Side-chain requirements of a minibinder for an ArnR1-like winged helix-turn-helix protein

The site considered here, on an ArnR1-like winged helix-turn-helix domain-containing protein from Candidatus Lokiarchaeota, mixes aromatic and aliphatic side chains with charged, mostly basic ones. A binder must cover the nonpolar surface while replacing the water it strips from neighbouring polar groups. All structures and binding outcomes below are computed predictions, not experimental measurements.

The target sequence is: MGNKFYTLMKKRGFSETLTVLNSFDNKEAVQARFFEKFEASDSYYNAYLRVKKSLLDTGLIKFKLNDANEKVIYLTEKGLKVLKKINEIEKLID

The 87-residue starting binder is: DIEKELKKLIEENKKFRDELYELKKNVKNYSLSDVEEFKSIKKSFFETFDSDKFDYDEDDDDIQYLFDIMDDSLSLIKEIEREIKSQ

Co-folded model of the target and the binder:
């Protein structure tokens, strides 16, 4: 149980993934579009891969299928709350 | 099988990184279109690795090693792109 949050926060992809998903309409994206936006912003897709399982296991992101049977990644309400807290902390120490 | 696929990915990514390192020594012989091809190859590796059927342990030593190799390749591609643009 211990330092799960600390371990995740040290990994660049943790906050970046939440931030990128938050930038999409409805905070969700077809996986291919998520990849494009993540790579276009700074080629950080590897950073997402390092944290993907942890984000899923903690319930900060989830997968679903859309009407075209495409895999969609979305930011959960819990994920949004965590992102807001991260941004608040960053403002305080800025 | 998972282990076999992971070892194959590691070897493929090491070869790609080593090729990028050698290319960097002769960067003046290459263009931005070559950089776009390298980015496309990198994207293919990420998409293969990120498939639903490849369930991996983020803390596994071989997984971390693969990610470190992929990070090396990303850094090399960025350095090559910067050097070409400065010509």
């Amino acid at each position: 149980m211990g330092n799960k949050f600390y371990t995740l926060m040290k990994k660049r992809g943790f906050s970046e993934t939440l931030t990128v998903l938050n930038s999409f309409d409805n905070k969700e994206a077809v996986q291919a579009r998520f990849f494009e936006k993540f790579e276009a912003s700074d080629s950080y897709y590897n950073a997402y891969l390092r944290v993907k399982k942890s984000l899923l296991d903690t319930g900060l992101i989830k997968f679903k299928l859309n009407d075209a049977n495409e895999k969609v990644i979305y930011l959960t309400e819990k994920g949004l709350k965590v992102l807001k807290k991260i941004n608040e902390i960053e403002k305080l120490i800025d | 099988d998972i282990e076999k696929e992971l070892k194959k990915l590691i070897e493929e990514n090491k070869k790609f990184r080593d090729e990028l390192y050698e290319l960097k020594k002769n960067v003046k012989n290459y263009s931005l279109s070559d950089v776009e091809e390298f980015k496309s190859i990198k994207k293919s590796f990420f998409e293969t690795f990120d498939s639903d059927k490849f369930d991996y342990d983020e803390d596994d030593d071989d997984i971390q090693y693969l990610f470190d190799i992929m990070d090396d390749s990303l850094s090399l591609i960025k350095e090559i792109e910067r050097e070409i643009k400065s010509q």

Each mutant is made from, and compared with, the best design so far, called the parent sequence. Mutations are always in the binder.

(1) Lys42Gln, Phe67Trp and Leu74Thr are predicted to weaken binding. No reliable complex emerges. In the parent, Lys42 pairs with target Glu39, Phe67 rests against target Leu49 and Arg50, and Leu74 only grazes the target. Lost charge or excess ring bulk could be responsible.

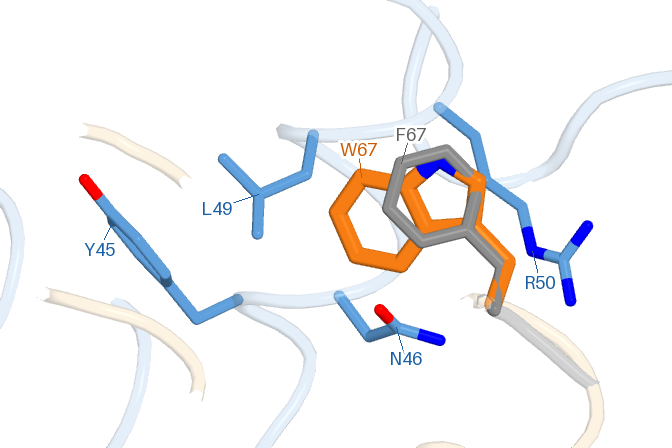
Phe67Trp overlaid on the parent pose near target Asn46, Leu49 and Arg50, with the old side chain gray, the new one orange and target residues blue. Only one of the repeated predictions is pictured each time, with dashes for its possible hydrogen bonds; only those that persist from model to model count as bonds in the text.

(2) When Phe46Leu, Glu47Asp and Asp59Val are modelled, the complex is destabilized. Its geometry becomes uncertain. Phe46, in helix 2, covers target Phe35, Tyr45 and Leu49, whereas the other two residues make little or no contact. Leucine may be too small for this largely aromatic patch.

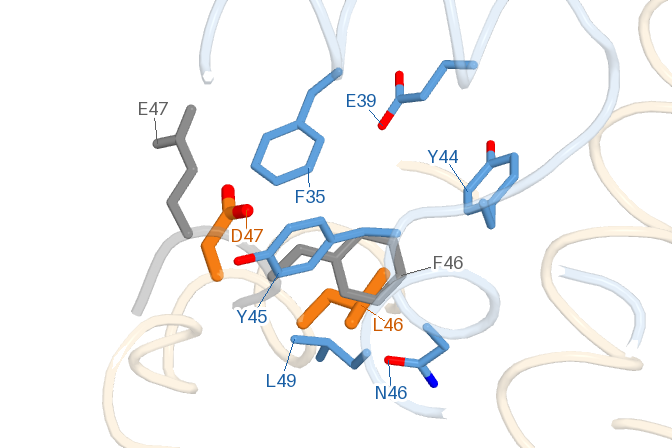
Phe46Leu and Glu47Asp beside target Phe35, Glu39, Tyr45 and Leu49.

(3) The Asp71Glu, Ser75Asp mutant is predicted to be beneficial. In helix 3, the longer Glu71 keeps the salt bridge to target Arg50 and reaches target Tyr44, though it gives up a hydrogen bond to target Asn46. Asp75 hydrogen-bonds to Tyr44, where serine had no steady contact. Engaging this tyrosine may explain the gain, and the mutant becomes the parent sequence.

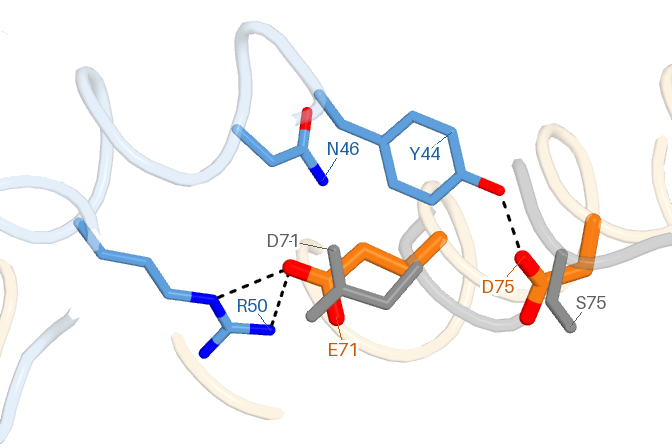
Asp71Glu and Ser75Asp with target Tyr44, Asn46 and Arg50.

(4) For this binder, Phe67Ile, Glu71Ser and Leu74Lys greatly hinder predicted binding. The mutant cannot be placed with confidence. It removes both the ring and the carboxylate that meet target Arg50, and puts a charge where leucine lay against target Tyr44, so several causes are plausible.

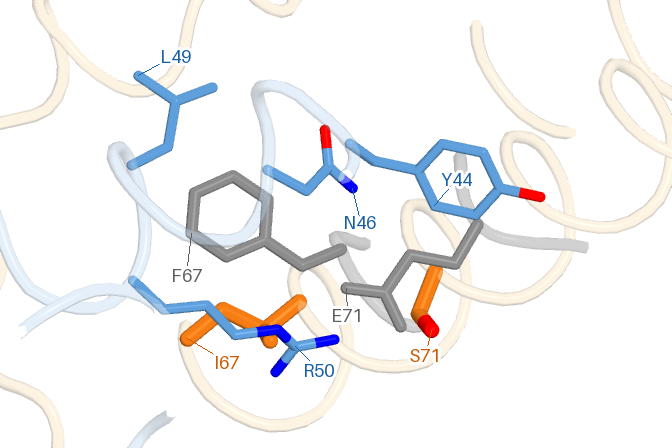
Phe67Ile and Glu71Ser overlaid on the parent pose near target Tyr44, Asn46, Leu49 and Arg50.

(5) Asp52Asn, Glu58Asp and Glu71Met are predicted to weaken binding sharply. No dependable pose remains. Two mutations remove salt-bridging charges, those facing target Lys71 and Arg50. The third shortens Glu58, a loop residue that hydrogen-bonds to the target backbone from Lys52 to Ser54 and to the Ser54 side chain.

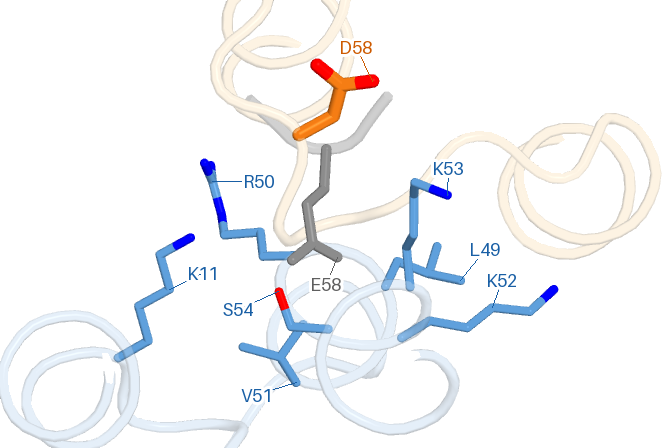
Glu58Asp overlaid on the parent pose beside target Arg50 through Ser54.

(6) When Lys43Asp, Lys53Tyr and Glu58Asp are modelled, the complex is destabilized. Again the placement is uncertain. Binder Lys43 lies against target Phe35, and binder Lys53 has no steady partner. The recurrence of Glu58Asp suggests, without proving, that aspartate is too short to reach the target backbone.

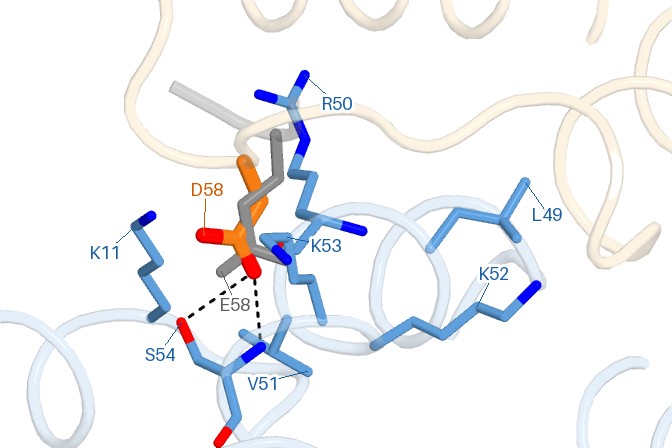
Glu58Asp near target Lys11 and Arg50 through Ser54.

(7) The Tyr56Ile, Phe67His, Asp75Glu mutant is predicted to be strongly detrimental. It yields no trustworthy complex. Tyr56 and Phe67 both touch target Leu49, and the tyrosine also hydrogen-bonds to its backbone. Isoleucine lacks the hydroxyl and histidine is more polar than phenylalanine, which may matter more than lengthening the acid beside target Tyr44.

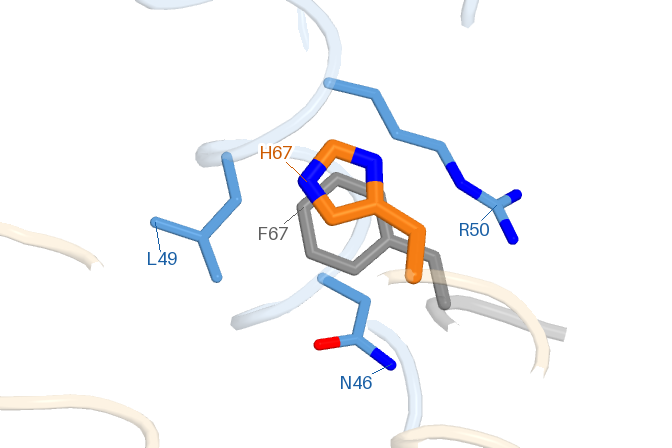
Phe67His with target Asn46, Leu49 and Arg50.

(8) For this binder, Phe46Arg, Asp50Ile and Asp75Glu hinder predicted binding. Arg46 gains a salt bridge to target Glu39 but, of the ring's former partners, keeps only Tyr45. Ile50 touches target Phe35 and Tyr45 while forfeiting hydrogen bonds to Gln31 and Tyr45. Glu75 still bonds to target Tyr44. The new ion pair apparently cannot repay the losses.

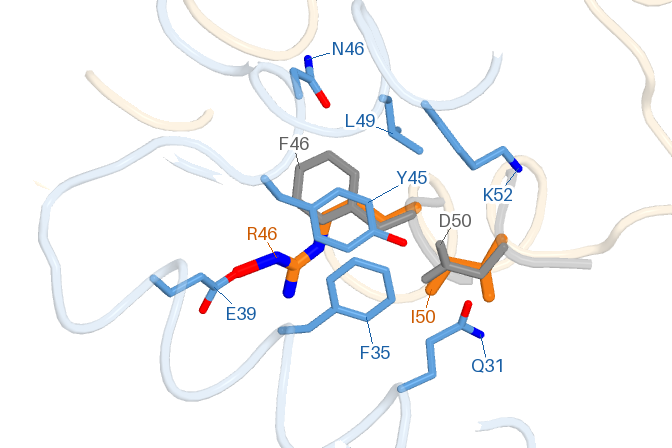
Asp50Ile and Phe46Arg with target Gln31, Phe35, Glu39, Tyr45 and Leu49.

(9) Asp61Pro and Met70Gln are predicted to weaken binding. Gln70 hydrogen-bonds to target Asn46, which methionine merely touched, but binder Phe46 loses target Leu49 and binder Lys43 loses target Phe35. Position 61 has no steady contact in either form; proline might disturb helix 3, though the contacts do not establish this.

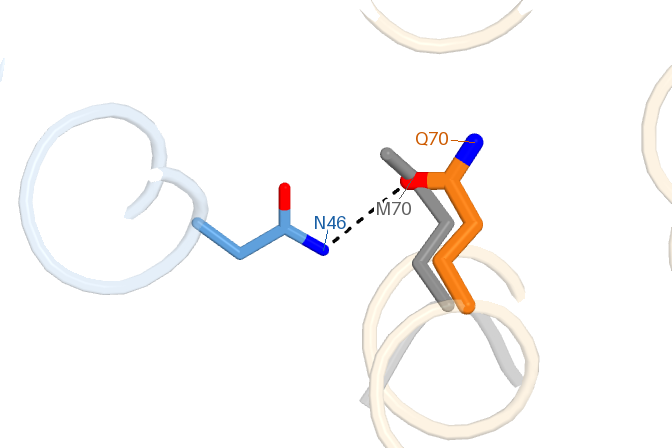
Met70Gln beside target Asn46.

(10) When Asp50Asn and Phe67Tyr are modelled, the complex is severely destabilized. No convincing arrangement is found, although both changes are conservative. Asparagine removes the charge beside target Gln31 and Tyr45, and tyrosine adds a hydroxyl to the ring lying on target Leu49 and Arg50. Either position may be finely tuned.

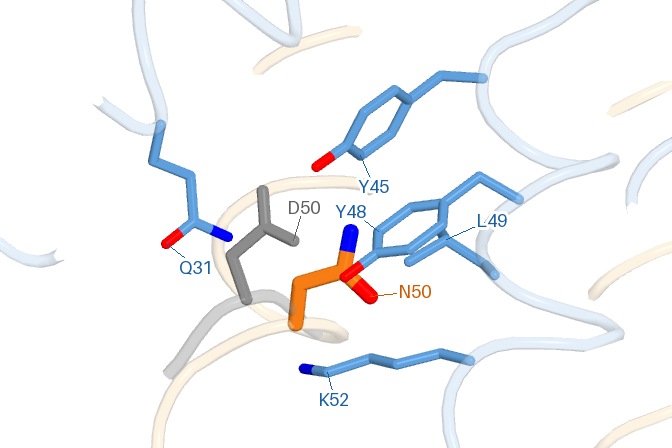
Asp50Asn overlaid on the parent pose near target Gln31, Tyr45 and Lys52.

(11) The Lys42Met, Glu71Asp, Asp75Ser mutant is predicted to be roughly inconsequential. Position 42 has no steady contact here, before or after. The two reversions lose their contacts with target Tyr44, but Asp71 bonds to target Asn46 and Arg50, and binder Asp50 regains a salt bridge to target Lys52. Such compensation cautions against reading much into the third mutant's gain. The parent sequence is retained.

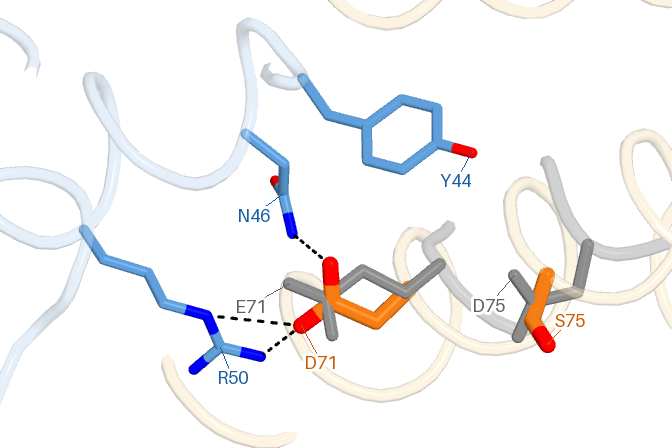
Glu71Asp and Asp75Ser with target Tyr44, Asn46 and Arg50.

(12) For this binder, Phe49Leu, Leu74Ile and Lys78Arg help predicted binding. Binder Leu49 still touches target Leu49, and Ile74 still touches target Tyr44. Whereas Lys78 only leaned on that tyrosine, Arg78 hydrogen-bonds to the backbone of target Phe38, Ser41, Asp42 and Ser43. A guanidinium can donate to several carbonyls at once, making it the likeliest contributor, though it is not tested alone. All three mutations enter the parent sequence.

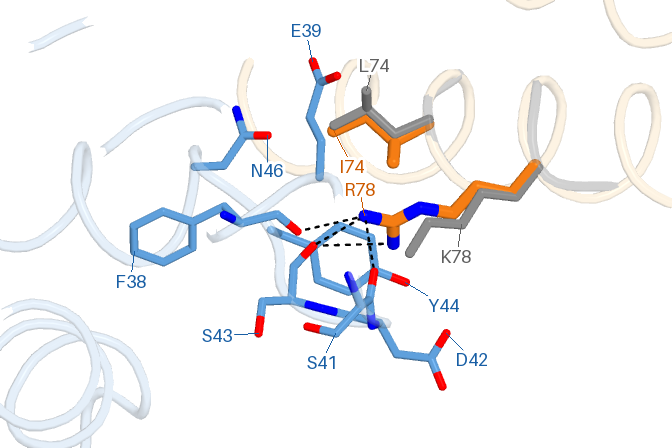
Lys78Arg and Leu74Ile, with the old binder overlaid on the new pose, near target Phe38 and Ser41 through Tyr44.

(13) Glu58Gly, Phe67His and Glu71Met are predicted to weaken binding greatly. The binder has no well-defined position. Glycine deletes the side chain that grips the target backbone at Lys52 to Ser54, while the other mutations alter two partners of target Arg50. Their effects cannot be separated.

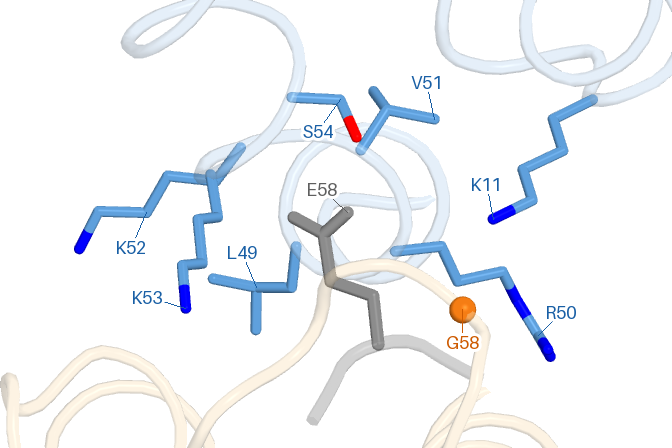
Glu58Gly overlaid on the parent pose beside target Arg50 through Ser54.

(14) When Phe46Glu, Met70Ala and Arg78Lys are modelled, the complex is strongly destabilized. No credible pose results. Met70 only brushes target Asn46, and earlier parents tolerate Lys78, although it lacks arginine's backbone bonds. Suspicion therefore falls mainly on placing a carboxylate against target Phe35, Tyr45 and Leu49.

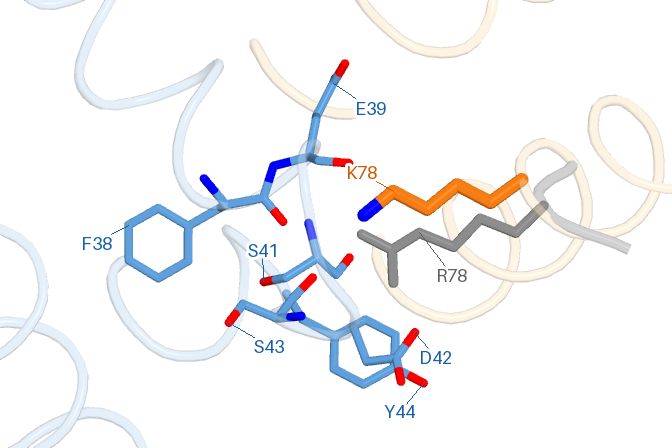
Arg78Lys overlaid on the parent pose near target Phe38, Ser41, Asp42 and Ser43.

(15) The Lys43Arg, Asp52Gly, Met70Thr mutant is predicted to be detrimental. Arg43 preserves the contact with target Phe35, and Thr70 settles against target Asn46. Gly52, however, loses the salt bridge to target Lys71, and binder Phe46 slips off target Leu49. The missing ion pair and a more flexible loop are plausible causes.

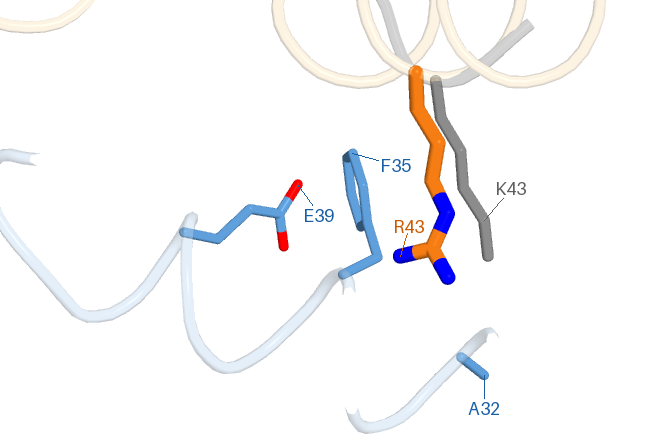
Lys43Arg with target Ala32, Phe35 and Glu39.

(16) For this binder, Phe46Arg, Glu58Gln and Arg78Glu severely hinder predicted binding. The complex cannot be modelled reliably. The ring over target Phe35 and Tyr45 is gone, position 58 loses its charge beside the target's Lys52 to Ser54 backbone, and Glu78 cannot donate the hydrogen bonds that arginine supplied.

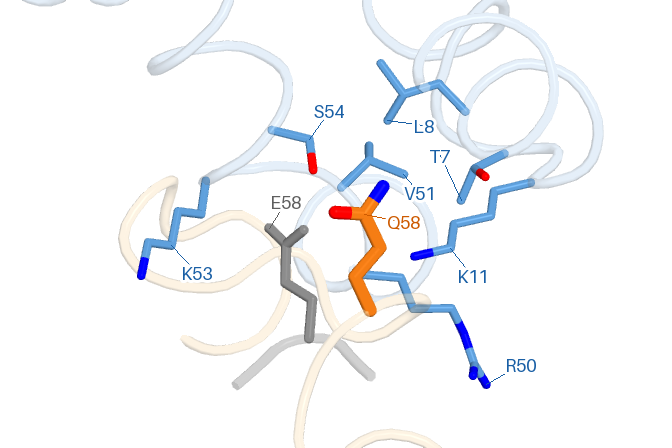
Glu58Gln overlaid on the parent pose near target Lys11, Arg50, Lys53 and Ser54.

(17) Thr48Ile, Met70Gln and Ile77Leu are predicted to strengthen binding. Gln70 turns a glancing contact with target Asn46 into a hydrogen bond, and binder Glu71 adds a salt bridge to target Arg12. Positions 48 and 77 make no steady contact but could act through the fold. Because Met70Gln also appears in the poorer ninth mutant, its value is unresolved. All three mutations are kept.

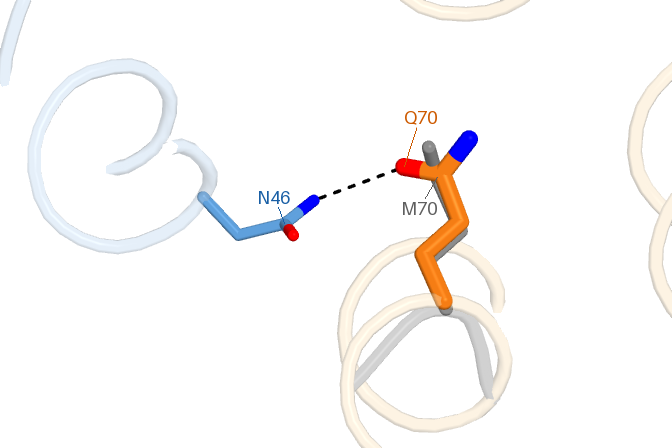
Met70Gln next to target Asn46.

This last mutant is the best design, with a confidently modelled interface and far better predicted binding than the start. It carries Thr48Ile, Phe49Leu, Met70Gln, Asp71Glu, Leu74Ile, Ser75Asp, Ile77Leu and Lys78Arg.

Its sequence is: DIEKELKKLIEENKKFRDELYELKKNVKNYSLSDVEEFKSIKKSFFEILDSDKFDYDEDDDDIQYLFDIQEDSIDLLREIEREIKSQ

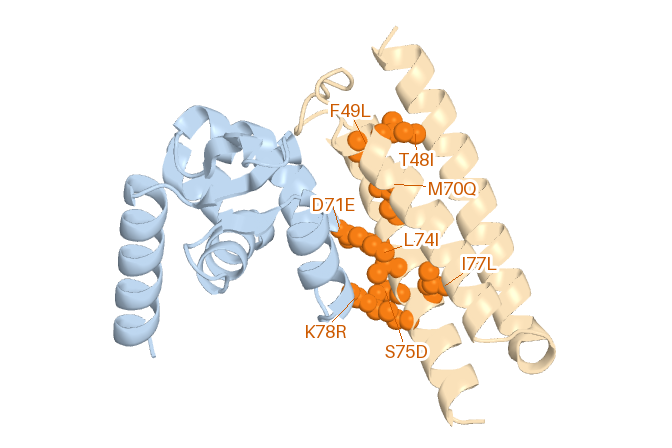
The whole final complex, with the target pale blue, the binder pale orange and side chains that differ from the start as orange spheres.

With the caveat that no mutation is tested alone, the predictions favor a nonpolar centre ringed by hydrogen bonds and ion pairs. Binder Phe46 covers target Phe35, Tyr45 and Leu49, while binder Phe67 lies on target Leu49 and Arg50, supported by binder Tyr56 and Leu49. Around them, the binder's acids meet the target: Glu58 at the Lys52 to Ser54 backbone, Asp50 at Gln31, Tyr45 and Lys52, Asp52 at Lys71, and Asp68 and Glu71 at Arg50. Further along helix 3, the predictions favor arginine at 78 for the target's loop backbone and an aliphatic residue at 74 against target Tyr44. Support for Gln70, Asp75 and glutamate over aspartate at 71 is weaker.

They disfavor replacing the phenylalanine at 46 or 67, even conservatively, shortening or neutralizing Glu58, and removing the charge at 50, 52 or 71. Every mutant containing such a change is predicted to bind less well than its parent.